User: What surface does this antibody Fv cover on its target, a type II restriction endonuclease from Pseudomonadota?

Target: MANDAINFRSSCIKTLSAVEVRPDRSNQHEFNGVQALKNLFGLERVSSEARFSIRGESVECISGVTWYDAREAHPSRSEHRLYFQTNNVMAQAQEGDNIVIGFGRDNSLQFVLIKNGSQGHSGRIQNWLEE

Starting Fv: VH: EVQLVESGAEVKKPGSSVKVSCKASGGTFSSSMLSWVRQAPGQGLEWMGGIFPRFGYTNYAQKFQGRVTITADRSTSTVYMELSGLRSEDTAVYYCARSLFEDIELFIDLWGRGTLVTVSS VL: QSVLTQPPSASGTPGQRVTISCSGSSSLMDDNHIYWYQQLPGTAPKLLIYRNNKRPSGVPDRFSGSKSGTSASLAISGLRSEDEADYYCATWDSLLQVDVFGGGTKLTVL

Model: It lies across several strands and nearby loops. CDR-H2 covers E49, R51 and E60 to I62, CDR-H3 follows S63 to T66, and CDR-L3 reaches C61 and Q85 to N87. Target residues have no prefix, while H: and L: mark the heavy and light chains, each numbered sequentially. All structures and outcomes here are model predictions, untested by experiment. Each step is compared with the reference, the best design so far.

User: What does I to V at position H:104 do?

Model: H:I104, in CDR-H3, touches Q28, G64 to T66, F84 and Q85. The mutation ranks about the same and is not kept. Valine trades Q28 and F84 for Y83, and the missing methyl group seems dispensable.

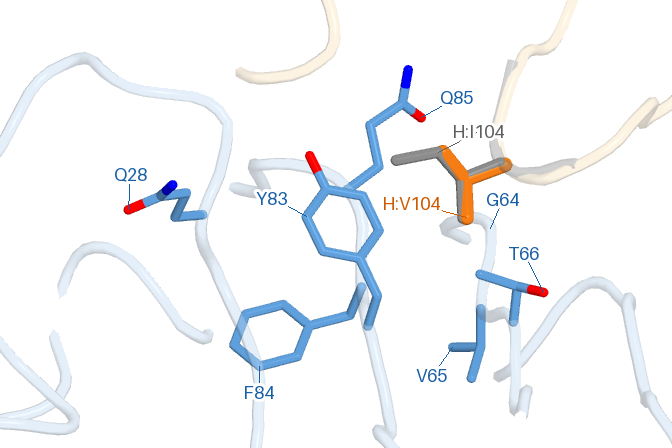
I to V at position H:104 beside G64 to T66 and Q85, with the old side chain gray, the new one orange and target residues blue. Here and below, any dashes link polar atoms that lie close in one sampled model; the text goes by what most predictions agree on, which may be fewer bonds.

User: And S to N at position H:30?

Model: This CDR-H1 serine only grazes E49. The ranking hardly moves, so serine stays. Asparagine also just brushes E49, probably too peripheral to matter.

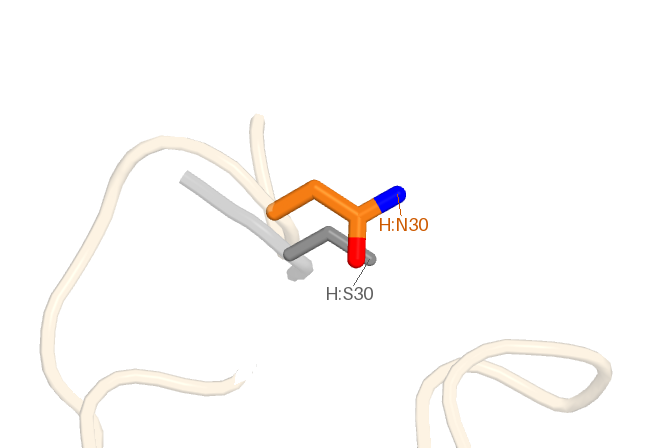
S to N at position H:30, with no target residue near enough to show.

User: What about D to N at position H:103?

Model: H:D103 in CDR-H3 forms a salt bridge with R45 and a hydrogen bond to T66. The result is roughly a tie, leaving the reference unchanged. Asparagine hydrogen-bonds to R45, suggesting that the charge is not essential.

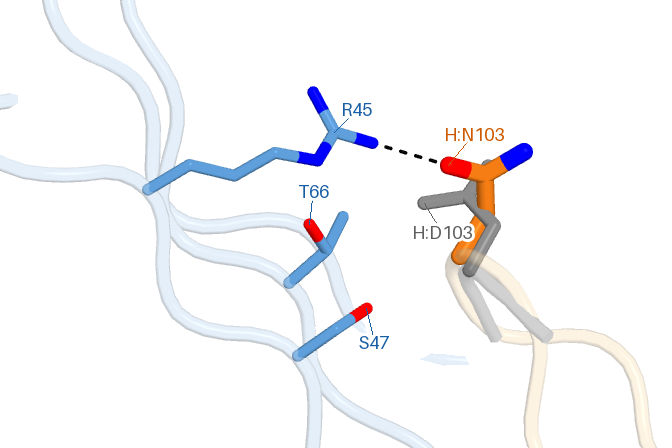
D to N at position H:103, with R45, S47 and T66.

User: Suppose S to E at position H:31 comes with F to I at position H:55?

Model: H:S31 skims E49, while H:F55 in CDR-H2 rests against E49, R51, I62 and S108. The pair ranks worse and is dropped. Glutamate finds no stable partner and isoleucine retains only R51, although H:R54 gains a salt bridge with E49. Losing the ring may be the cost, but this step cannot separate the mutations.

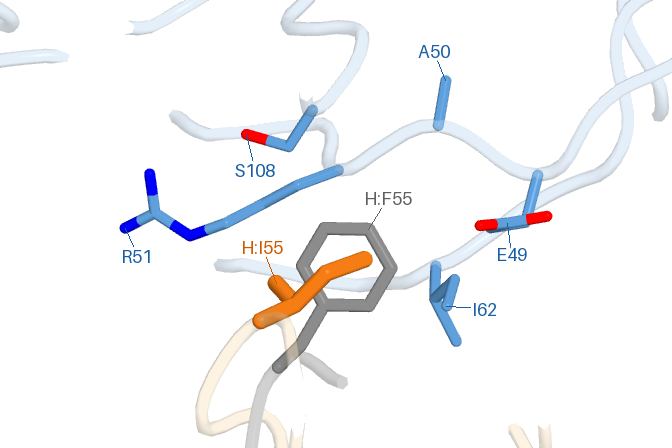
F to I at position H:55, with E49, R51, I62 and S108.

User: How does Y to I at position H:57 fare?

Model: This CDR-H2 tyrosine lies along E60, C61 and I62 and hydrogen-bonds to the E60 backbone. The mutant ranks better and becomes the reference. Isoleucine gives up that bond and touches R51, E60 and I62. Meanwhile, H:R54 forms a salt bridge with E49 and H:F101 reaches I62, though L:L95 leaves N87. A compact hydrophobic side chain may let the neighbors settle closer.

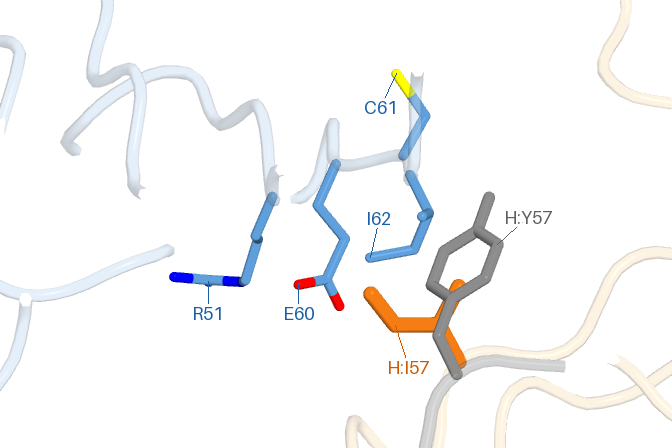
Y to I at position H:57, with R51 and E60 to I62.

User: What about F to L at position H:52 plus S to T at position L:94?

Model: H:F52 in CDR-H2 sits on I62. L:S94 in CDR-L3 touches Q85 and hydrogen-bonds to the T86 backbone. Together the mutations rank far worse, and neither is kept. Leucine still meets I62, and threonine keeps the bond but loses Q85. H:F101 also loses S63 and G64, and H:R54 loses S108, so either mutation might be unsettling the surrounding fit.

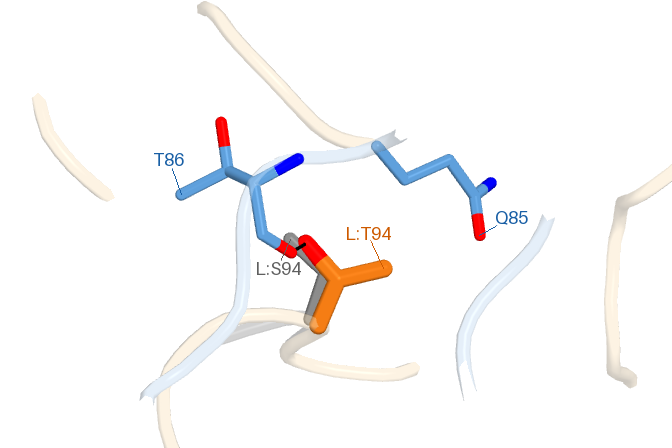
S to T at position L:94, with Q85 and T86.

User: And F to L at position H:55?

Model: The phenylalanine spans E49, R51, I62 and S108. Leucine ranks far worse and is discarded. It reaches only R51 and I62, while H:R54 loses S108 and H:I104 loses T66 and Q85. Hydrophobicity alone seems insufficient where a broad, flat ring can cover more surface.

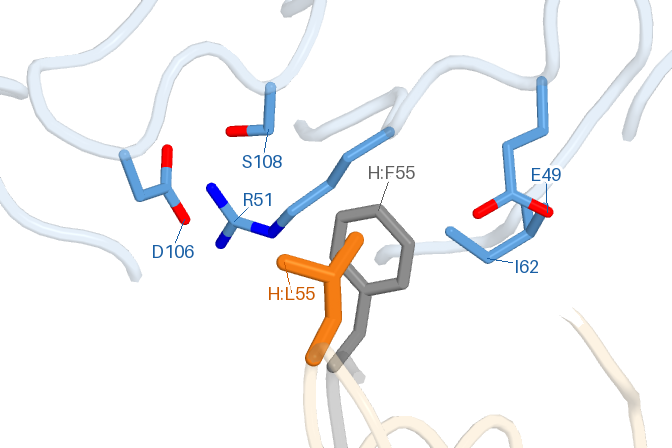
F to L at position H:55, with E49, R51, I62 and S108.

User: What does F to L at position H:52 do alone?

Model: The ring's partner is I62. This step ranks far worse, so phenylalanine stays. Leucine retains I62, but H:I57 shifts from R51 to C61 and H:I104 loses Q85. The ring may brace the binding loops, and its loss could suffice to explain the earlier pairing with L:T94.

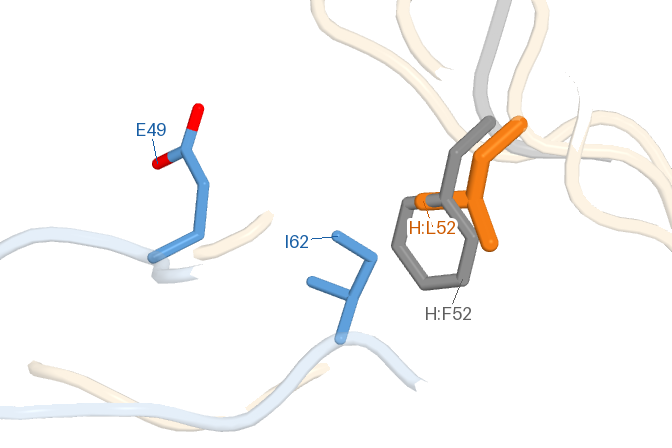
F to L at position H:52, with E49 and I62.

User: How about F to M at position H:52 with S to Q at position L:94?

Model: In the reference, H:F52 meets I62, and L:S94 meets Q85 and T86. The combination ranks far worse and is set aside. The prediction gives no reliable placement, so new contacts cannot be read. The result fits a need for the ring, though glutamine may contribute.

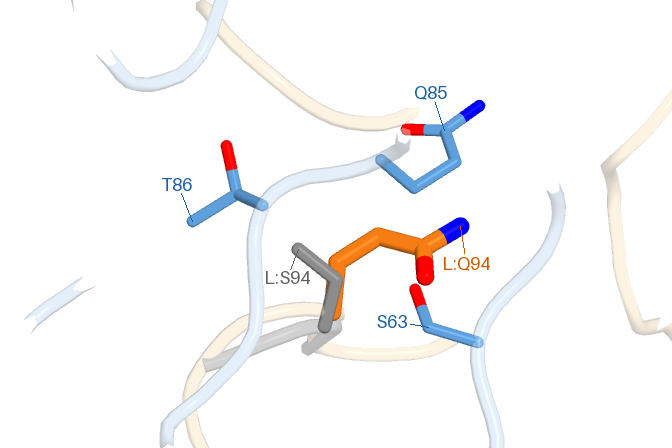
S to Q at position L:94, with S63, Q85 and T86.

User: What does I to V at position H:104 do in the present reference?

Model: Isoleucine now covers G64 to T66, Y83 and Q85. Again the ranking is about level, and isoleucine remains. Valine keeps all but T66, a contact that appears to matter little by itself.

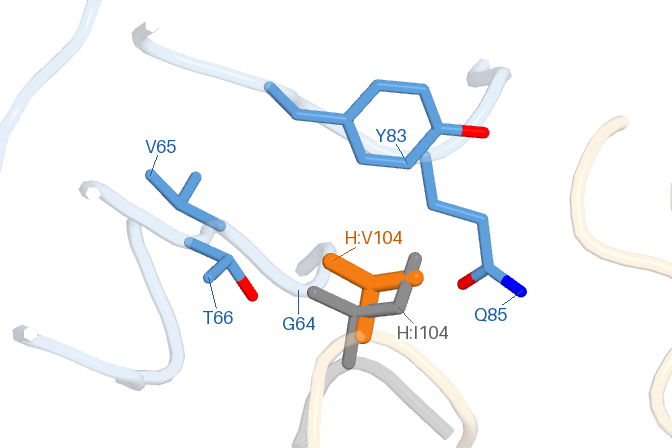
I to V at position H:104, with G64 to T66, Y83 and Q85.

User: And Q to Y at position L:97?

Model: This CDR-L3 glutamine leans on C61. Tyrosine ranks worse and is not adopted. It keeps C61, adds I62 and hydrogen-bonds to the I62 backbone, so the contacts do not explain the decline.

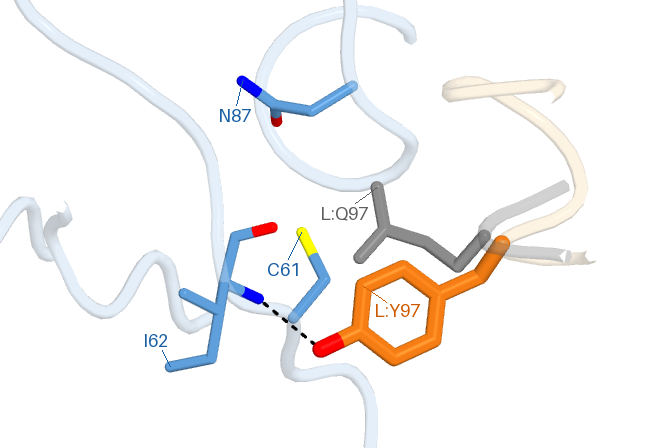
Q to Y at position L:97, with C61, I62 and N87.

User: What about Q to I at position L:97?

Model: The starting contact is again C61. This mutation also ranks worse, leaving glutamine in place. Isoleucine holds C61 and L:L95 regains N87, but the salt bridge between H:R54 and E49 disappears. Perhaps a flexible polar side chain fits here more easily than a ring or a branched one.

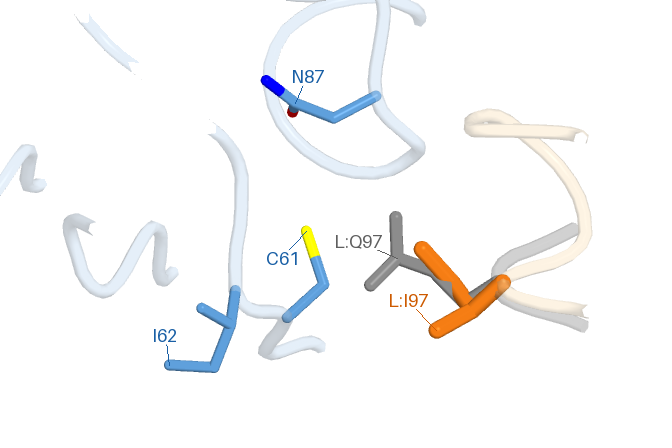
Q to I at position L:97, with C61, I62 and N87.

User: How does I to Y at position H:104 turn out?

Model: Isoleucine lies over G64 to T66, Y83 and Q85. There is no clear change in rank, so the reference stands. Tyrosine covers much the same patch, meeting T66 through a backbone hydrogen bond. The site seems open enough for side chains of quite different sizes.

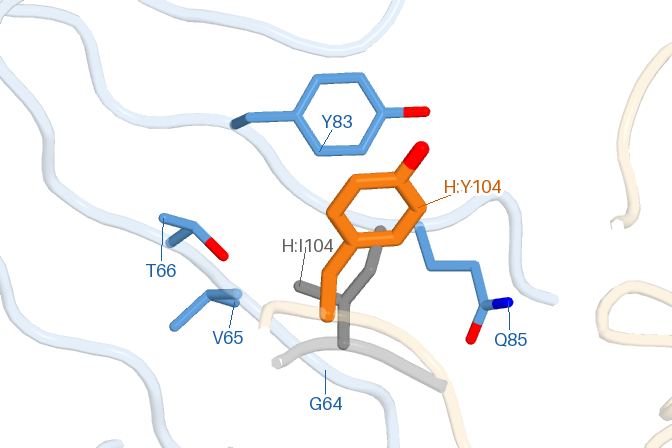
I to Y at position H:104, with G64 to T66, Y83 and Q85.

User: And F to Y at position H:55?

Model: Phenylalanine contacts E49, R51, I62 and S108. Tyrosine ranks better and is carried forward. It keeps E49, R51 and I62 but not S108. It preserves the ring that isoleucine and leucine lack, and its hydroxyl plausibly suits the charged neighbors.

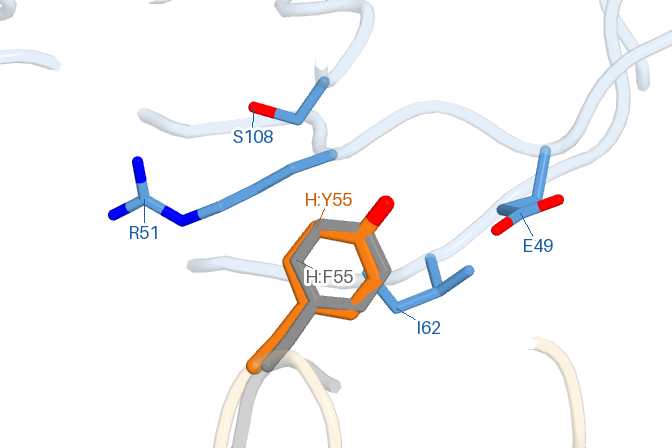
F to Y at position H:55, with E49, R51, I62 and S108.

User: What about E to D at position H:102 with E to H at position H:105?

Model: Both sit in CDR-H3, where H:E102 has no lasting target contact and H:E105 only brushes Q85. The pair ranks better, giving a new reference. Aspartate still has no steady partner, whereas histidine hydrogen-bonds to Q85. That bond is a plausible cause, but aspartate could affect the loop's shape, so neither earns sole credit.

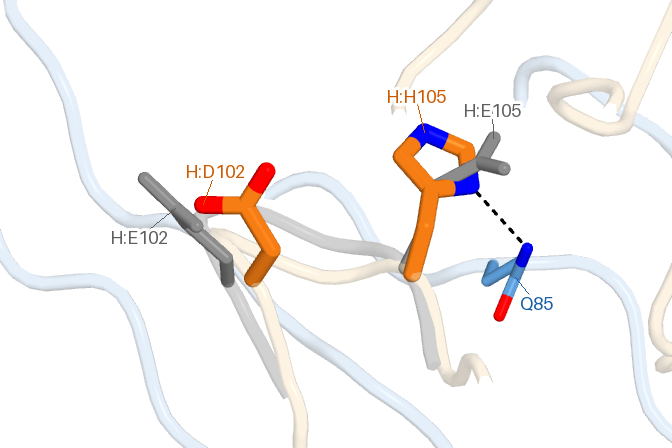
E to H at position H:105 and E to D at position H:102, with Q85.

User: And Y to F at position H:55 with H to G at position H:105?

Model: H:Y55 rests on E49, R51 and I62 and now hydrogen-bonds to E49, while H:H105 bonds to Q85. This step ranks far worse and is rejected. Both side-chain bonds vanish, with phenylalanine regaining S108 and glycine scarcely reaching Q85. H:I104 gains a backbone bond to Q85 but leaves G64 to T66. The missing hydroxyl probably contributes, and glycine may loosen CDR-H3.

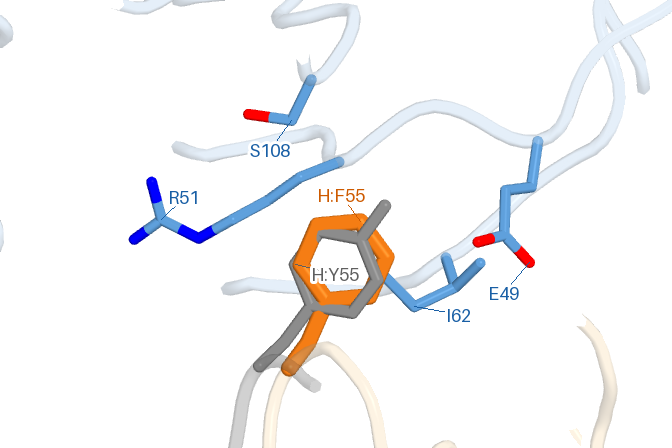
Y to F at position H:55, with E49, R51, I62 and S108.

User: Which design is best overall?

Model: It carries Y to I at position H:57, F to Y at position H:55, E to D at position H:102 and E to H at position H:105. It ranks far better than the start, and its interface is predicted with confidence.

Final Fv: VH: EVQLVESGAEVKKPGSSVKVSCKASGGTFSSSMLSWVRQAPGQGLEWMGGIFPRYGITNYAQKFQGRVTITADRSTSTVYMELSGLRSEDTAVYYCARSLFDDIHLFIDLWGRGTLVTVSS VL: QSVLTQPPSASGTPGQRVTISCSGSSSLMDDNHIYWYQQLPGTAPKLLIYRNNKRPSGVPDRFSGSKSGTSASLAISGLRSEDEADYYCATWDSLLQVDVFGGGTKLTVL

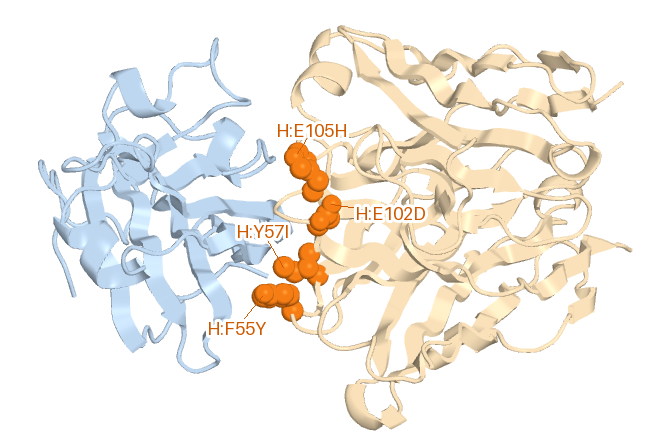
The whole final complex, with the target pale blue, the binder pale orange and side chains that differ from the start as orange spheres.

User: What does this target want from a binder?

Model: The predictions favor a hydrophobic cluster around I62, built from H:F52, H:Y55, a compact H:I57 and H:F101. Polar contacts border it: H:R54 and H:Y55 engage E49, L:S94 bonds to the T86 backbone, and H:H105, favored together with H:D102, bonds to Q85. The roles of H:R54 and H:F101 rest on contacts alone, since neither is mutated.

Position H:104 accepts isoleucine, valine or tyrosine, H:103 aspartate or asparagine, and H:30 serine or asparagine. The predictions argue against replacing the rings at H:52 and H:55 with aliphatic side chains, swapping L:Q97 for tyrosine or isoleucine, or removing the hydrogen-bonding groups at H:55 and H:105 together.